Biochemist: What surface of the target does this antibody Fv cover?

Structural biologist: It covers a short helix and the neighbouring loops of an archaeal tRNA-guanine(15) transglycosylase, in a sequence that may be just one domain of the enzyme. The structures are computer models, and every effect on binding is predicted by scoring them rather than measured.

Biochemist: The target sequence is: MKIKSRNVLRKTDEKALINDIVEAFGDASAFINKKLEHVATDEWEFIFVEGESMLFKVEGKVFPTVKGALRLNPARRRVVVDPGAVKFLINGADVMGPGVVEADPSIKEGDLVIVVEKAHGKALAIGRALVAGNEMPGKKGKAVKSIHYVGDELWNLEQK

The starting Fv is: VH: QVQLQQSGAEVKKPGESLKISCKGSGYSFTDAFVGWVRQMPGKGLEWMGIIYPGDSYIRYSPSFQGQVTISADKSISTAYMQWSSLKASDTAMYYCARDEAFDLDGDIFQIIDGFDIWGQGTMVTVSS VL: DIQMTQSPSTLSASVGDRVTITCRASQSINTHVAWYQQKPGKAPKLLIYQTSKLQSGVPSRFSGSESGTEFTLTISSLQPDDFATYYCQQFHGGLYTFGQGTKLEIK

Predicted starting complex, target first:
Amino acid sequence: MKIKSRNVLRKTDEKALINDIVEAFGDASAFINKKLEHVATDEWEFIFVEGESMLFKVEGKVFPTVKGALRLNPARRRVVVDPGAVKFLINGADVMGPGVVEADPSIKEGDLVIVVEKAHGKALAIGRALVAGNEMPGKKGKAVKSIHYVGDELWNLEQK
Amino acid sequence: QVQLQQSGAEVKKPGESLKISCKGSGYSFTDAFVGWVRQMPGKGLEWMGIIYPGDSYIRYSPSFQGQVTISADKSISTAYMQWSSLKASDTAMYYCARDEAFDLDGDIFQIIDGFDIWGQGTMVTVSS
Amino acid sequence: DIQMTQSPSTLSASVGDRVTITCRASQSINTHVAWYQQKPGKAPKLLIYQTSKLQSGVPSRFSGSESGTEFTLTISSLQPDDFATYYCQQFHGGLYTFGQGTKLEIK
């Protein structure tokens, strides 16, 4: 993944972004008084916070990366998985319904979601819901399509 | 000391059912994965699926989804693979193998991403 | 399925030779590779995990490396015990994928 542009956000764009984060998640403290940069690559657009990829653009919407979800620790849009599922999710597998312990009942089909592990609630992946949140536990087949996960190219962009 | 002991060779006819076993010893059976690998006569290795006995989480290779059933009984440290109706094309050596998982800080972490301990294999012959 | 293209399929070599076996992944992203040795009538034995780490009890003449999507198993000085079939394997997208195998034969 190659960076094609990297620019500090203009103040108007920064204000709009912070308002969107507050509206979506209720807390934007991780972004206040920080160096915010728009970063475009050949695959993804990001918002970097102090040089780390905290948000990315997915289907026209800004959403936390896994690193962003770890810092924001949002209460909404969470899909909680069993320990046995973790190794597959940090390797890019989709979430299978039998591996879902619980999911935010406000999740609708097509929503972006944060996949977290049961033991500590740590974010592992970002995905797209394939069914409503209340239908995920025990569902035969796939429940969440994986988009971005711990250890993928997006995750590793900043560790170089 | 760490071992996976598989059930003995099987000679079957097409259409018969079969359940083969893989017993783990010398390690915590619920803290590692058990995978299944097919090797057809004179051919390479093919991953079939895997189970985490600790929570019964199962994944199948797309090539084998719906063709076999993987299960485990953690009370006797044993994993199983089962066919409801064997075909002549199921003639092969079947291995179970351990993919080790470590619990760091209460999380499960996989550092090998491969199979460190293998059973001796179960030869399954299906012929009329 | 993610494909692992292993080459060569057969390799003839003499004791003392340096040999190299290659696997190419169909996708390049952040893949770890394991290498296995299998002798006739026996189960595979893990040699290398995480691309370059030696499994306990494996001689140091075995090494693993990567460049892009290409993964390499090297035996620096071939010993009589090393004549076997070798497999690479990756774990990606929730799938274990083996290469087709390389039969290493005595010349």

I number each chain sequentially, using H: and L: for the heavy and light chains and no prefix for the target. What comes of H:F33Y/H:D55S, in CDR-H1 and CDR-H2?

Structural biologist: Predicted binding is improved. H:Y33 keeps the phenylalanine's packing against G84, K87 and F88 on the helix, and adds a hydrogen bond to the G84 backbone. H:D55 also bonds to that backbone, but sits close to the like-charged D82, whereas the neutral serine hydrogen-bonds to D82 itself. L:N30 loses its bond to G151. Relief of repulsion and the new hydroxyl could both contribute. This becomes the parent sequence, on which further changes are made.

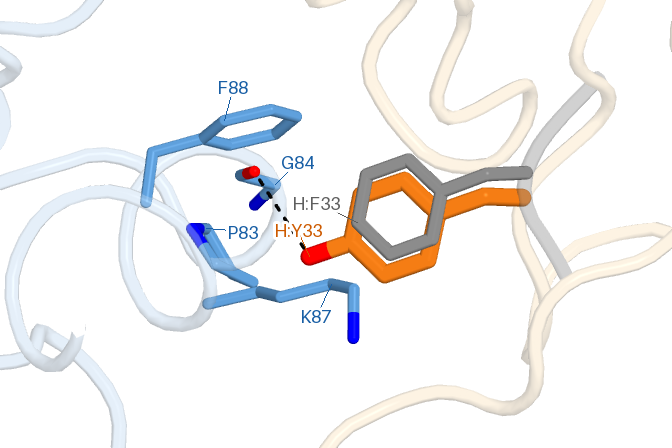
H:F33Y near P83, G84, K87 and F88, with the old side chain gray, the new one orange and target residues blue. These views use one predicted model apiece and draw its polar contacts as dashes; a bond that most other predictions lack is treated as absent in the text.

Biochemist: What about H:Y57K/H:E100M, in CDR-H2 and CDR-H3?

Structural biologist: The calculation strongly disfavors it, and finds no reliable binding arrangement. In the parent, H:Y57 lies across D82, G84, A85, F88 and G99, while H:E100 only grazes K87. A flexible, charged lysine is probably a poor substitute for a broad ring on that surface, though the methionine may share the blame. Neither change is kept.

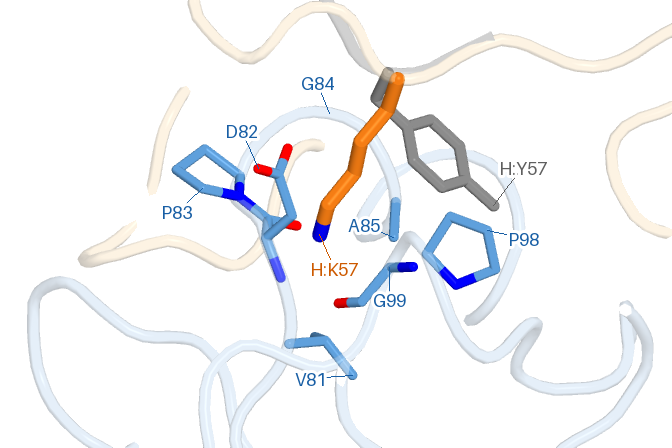
H:Y57K laid onto the parent's pose, near D82, G84, A85 and G99.

Biochemist: And H:F109I/L:G94R, one in each CDR3?

Structural biologist: It is expected to be a much weaker binder, and is dropped. The parent's H:F109 rests on V150, and L:G94 lightly brushes F88, N91 and A93. A long, charged arginine may not fit where glycine sits, but the complex is too uncertain to show that.

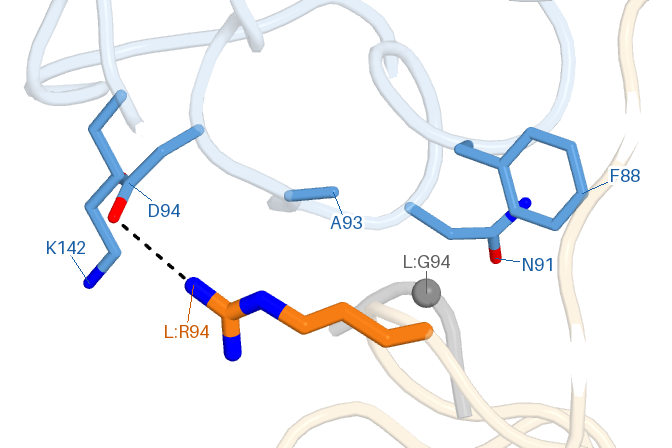
L:G94R with F88, N91, A93 and D94.

Biochemist: How does H:F102M/H:I111R fare, within CDR-H3?

Structural biologist: It is far inferior by the score. Both original side chains pack against I90, and the variant has no dependable pose. Methionine preserves the hydrophobic character, so I suspect the arginine, which brings positive charge to a nonpolar contact near K87. The parent stays.

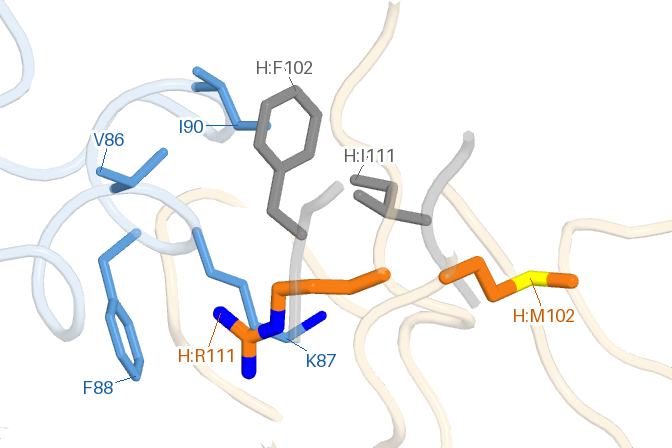
H:I111R and H:F102M laid onto the parent's pose, beside V86, K87, F88 and I90.

Biochemist: What happens with H:D99E/H:D105F, in the same loop?

Structural biologist: Predicted binding is essentially unchanged. The longer H:E99 retains the salt bridge to K87 and also packs against it. H:F105 trades the aspartate's hydrogen bond to H120 for packing on E117 and H120. Both exchanges seem tolerable, but neither is carried forward.

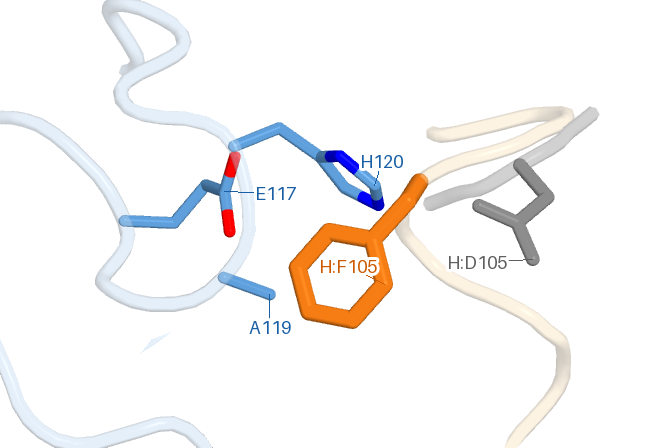
H:D105F next to E117, A119 and H120.

Biochemist: What does H:Y33N/H:F109I do?

Structural biologist: The score is about level with the parent's, so the parent stays. The small asparagine gives up the tyrosine's packing and its G84 bond, and only skims K87. H:I109 packs on I90 instead of V150. The H:E100 backbone gains a hydrogen bond to K87, while H:D113 loses its salt bridge there, so gains may offset losses. Since H:F109I is tolerated here, L:G94R looks the likelier culprit in the earlier pairing.

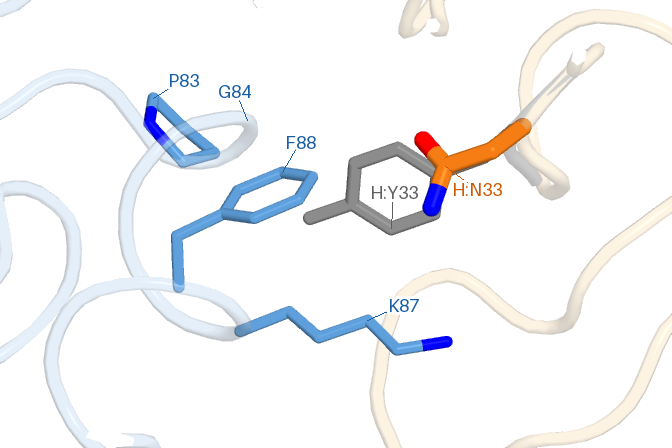
H:Y33N with P83, G84, K87 and F88.

Biochemist: Then H:Y33R/H:Y57V?

Structural biologist: Predicted binding is sharply reduced, with no trustworthy model of the complex. Both rings lying against G84 and F88 are gone. Arginine would put positive charge beside K87, and valine is too small to cover what H:Y57 covers. Either could be responsible, and both are discarded.

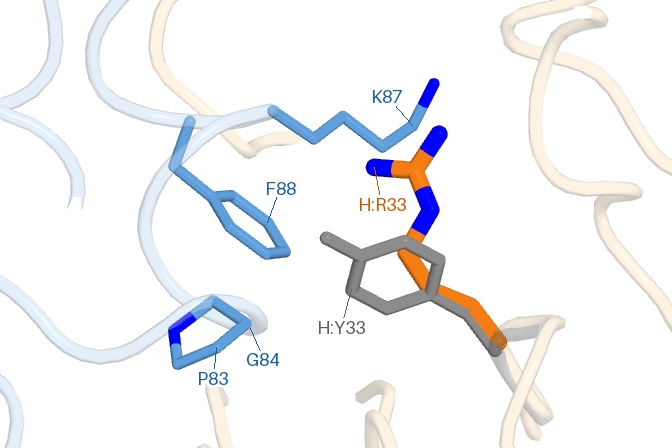
H:Y33R laid onto the parent's pose, near P83, G84, K87 and F88.

Biochemist: In CDR-L3, what is the effect of L:F91Y/L:H92F?

Structural biologist: The modelled interface improves. L:F91 packs on K87, F88 and N91, whereas the tyrosine packs only on N91, and the backbone hydrogen bonds from both changed positions to N91 disappear. In exchange, L:F92 settles against G92 and Y149, L:H32 hydrogen-bonds to N91, and H:Y33 and the H:E100 backbone gain bonds to K87. An aromatic ring plausibly suits the flat surface offered by glycine and tyrosine, but the credit belongs to the pair. Both join the parent sequence.

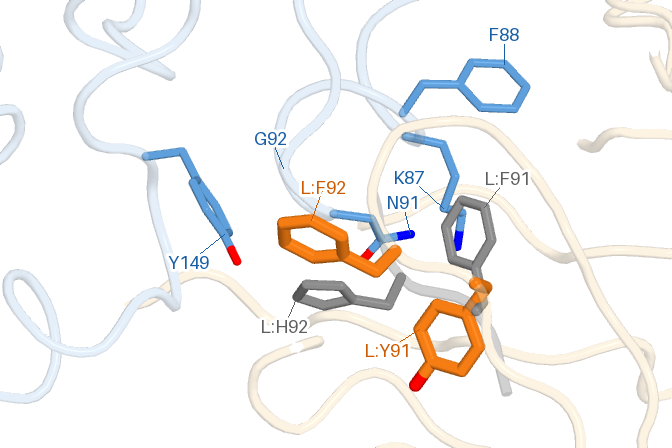
L:F91Y and L:H92F with K87, F88, N91, G92 and Y149.

Biochemist: How about H:D99Q/L:F92Q?

Structural biologist: This design is expected to bind much more weakly. H:Q99 still touches K87 but, being neutral, cannot form the salt bridge. L:Q92 hydrogen-bonds to Y149 in place of the ring's packing. H:Y33 shifts its bond from G84 to P83, and the bonds from H:E100 to K87 and L:H32 to Y149 are lost. Glutamate's tolerance at H:99 suggests that charge matters there, although losing the ring could also be costly. The parent stays.

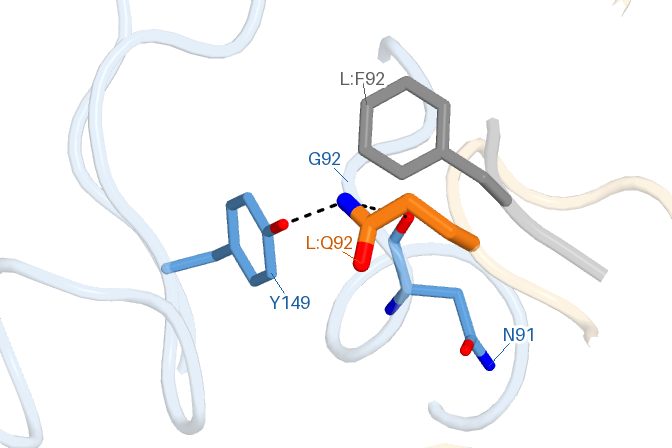
L:F92Q beside N91, G92 and Y149.

Biochemist: And H:Y33Q/H:E100D?

Structural biologist: The calculation has no real preference, so the parent is retained. Glutamine makes only glancing contact with G84, K87 and F88, without the tyrosine's hydrogen bonds. H:D100 keeps the backbone bond to K87. H:Y57 trades contact with D82 for P98, and H:I108 reaches V150, which may compensate. Again, a neutral amide at H:33 appears acceptable.

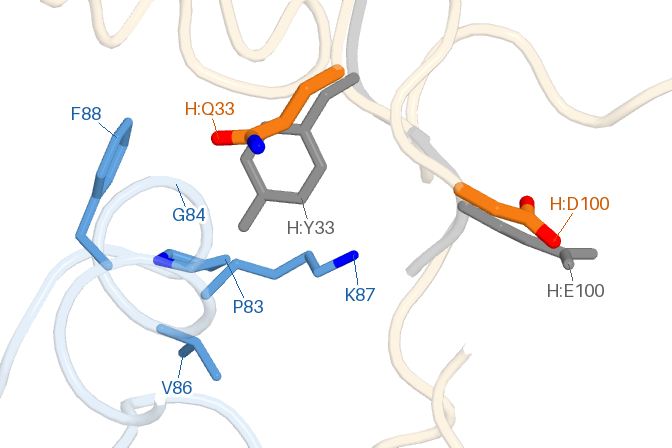
H:Y33Q and H:E100D near G84, V86, K87 and F88.

Biochemist: What follows from H:F102P/H:Q110D, both in CDR-H3?

Structural biologist: It is superior by the score. The phenylalanine packs on V86 and I90, the proline on V86 and K87. H:D99 and H:I111 now pack against K87 too, and H:L104 against V86, although H:L104 loses a backbone bond to K122 and H:Y57 leaves D82. Proline restricts the backbone and may help the loop close around the helix. Neither residue at H:110 makes a lasting target contact, so the contacts don't explain its part. Both changes enter the parent sequence.

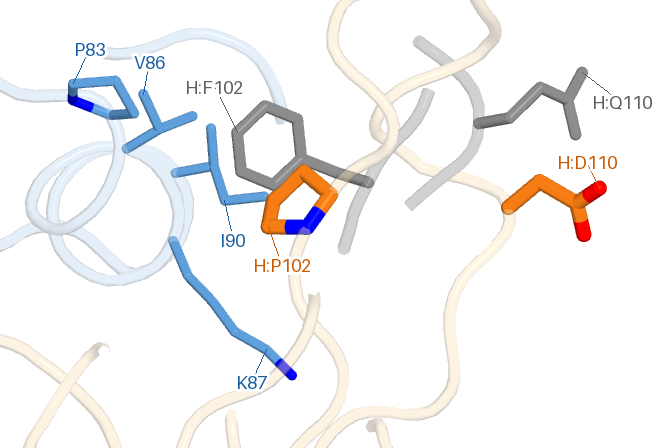
H:F102P and H:Q110D with P83, V86, K87 and I90.

Biochemist: What about H:Y33F/H:E100G?

Structural biologist: Predicted binding is reduced. Phenylalanine keeps the packing but cannot hydrogen-bond to G84, while glycine keeps the backbone bond to K87. H:L104 gains contact with P83, but H:I111 and H:I112 let go of K87, and L:H32 loses its bond to N91. The designs with amides at H:33 lack the G84 bond without a net penalty, so a loop loosened by glycine may be the better explanation. Neither change is kept.

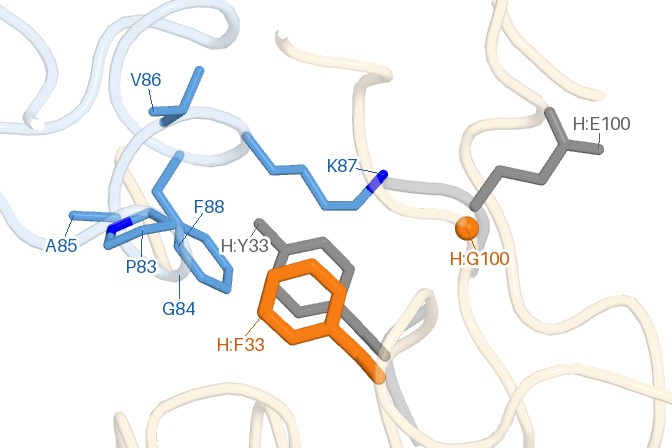
H:Y33F and H:E100G near P83, G84, K87 and F88.

Biochemist: How does H:D113R/L:Y91I do, across the two CDR3 loops?

Structural biologist: The modelled interface deteriorates, and the parent stands. Reversing the charge removes the H:D113 salt bridge to K87, and the arginine finds no stable partner on the target. L:I91 still packs on N91, but L:H32 no longer does, and H:I111 and H:I112 lose their K87 contacts. That bridge is absent from an earlier design that holds level, so repulsion or the smaller light-chain residue may matter beyond its loss.

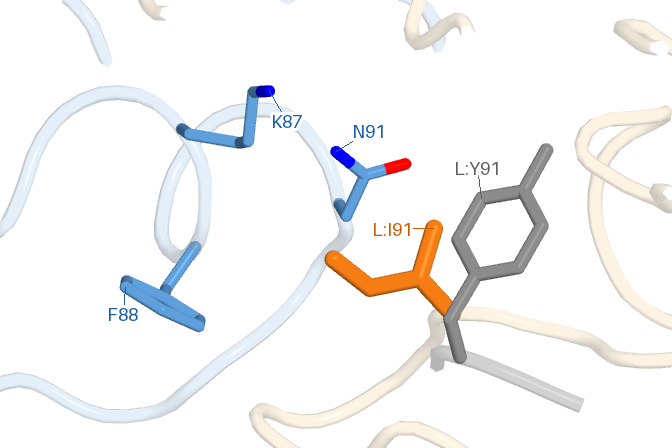
L:Y91I with K87, F88 and N91.

Biochemist: And H:I112Q/L:G94F?

Structural biologist: It is disfavored by the calculation, and is set aside. H:Q112 preserves the backbone bond to K87. L:F94 packs on F88, which the glycine only brushes, and H:L104 regains its bond to K122. These contacts don't account for the decline. Bulk at L:94 may strain the loop, as could be true of arginine, or the loop may miss the hydrophobic H:I112.

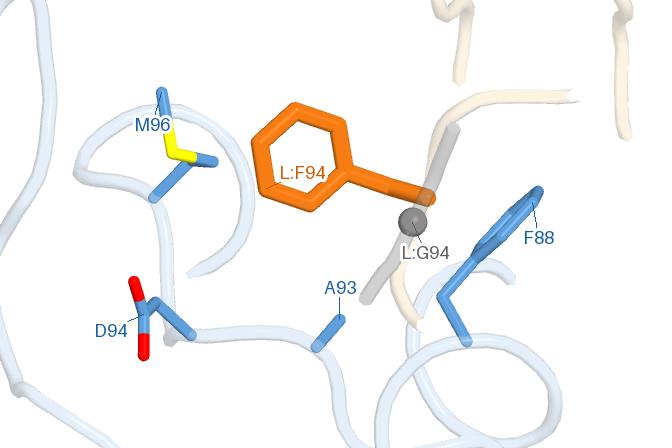
L:G94F beside F88, A93, D94 and M96.

Biochemist: Which design comes out best overall?

Structural biologist: The one carrying H:F33Y/H:D55S/H:F102P/H:Q110D/L:F91Y/L:H92F. It is expected to be a much stronger binder than the start, and its interface is modelled with confidence.

Its sequence is: VH: QVQLQQSGAEVKKPGESLKISCKGSGYSFTDAYVGWVRQMPGKGLEWMGIIYPGSSYIRYSPSFQGQVTISADKSISTAYMQWSSLKASDTAMYYCARDEAPDLDGDIFDIIDGFDIWGQGTMVTVSS VL: DIQMTQSPSTLSASVGDRVTITCRASQSINTHVAWYQQKPGKAPKLLIYQTSKLQSGVPSRFSGSESGTEFTLTISSLQPDDFATYYCQQYFGGLYTFGQGTKLEIK

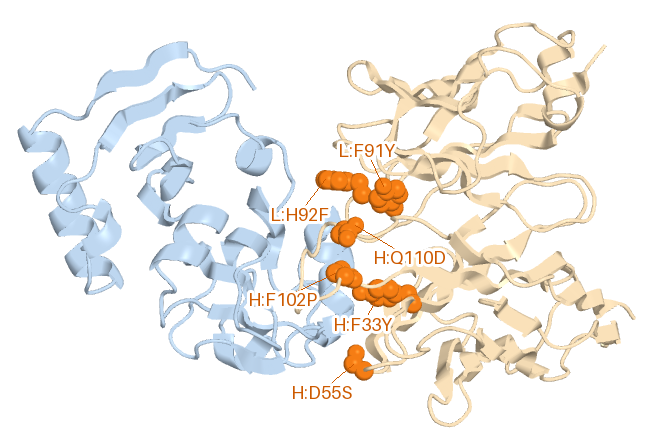
The whole final complex, with the target pale blue, the binder pale orange and side chains that differ from the start as orange spheres.

Biochemist: So what does this target want from a binder?

Structural biologist: The predictions favor enclosing K87, with acids at H:99 and H:113, backbone hydrogen bonds from H:100 and H:112, and nonpolar packing from H:P102 and H:I111. They favor tyrosine at H:57 over G84, A85 and F88, and a small, neutral hydrogen-bonding residue at H:55 beside D82. Tyrosine at H:33 belongs to the best design, though neutral amides are tolerated. On the light chain, they favor aromatics at L:91 and L:92 against N91, G92 and Y149, with glycine left at L:94.

Because the changes come in pairs, these individual preferences are inferences. With that caveat, the predictions argue against positive charge near K87, neutralizing H:99, glycine at H:100, bulk at L:94, and giving up the rings at H:57 or L:92.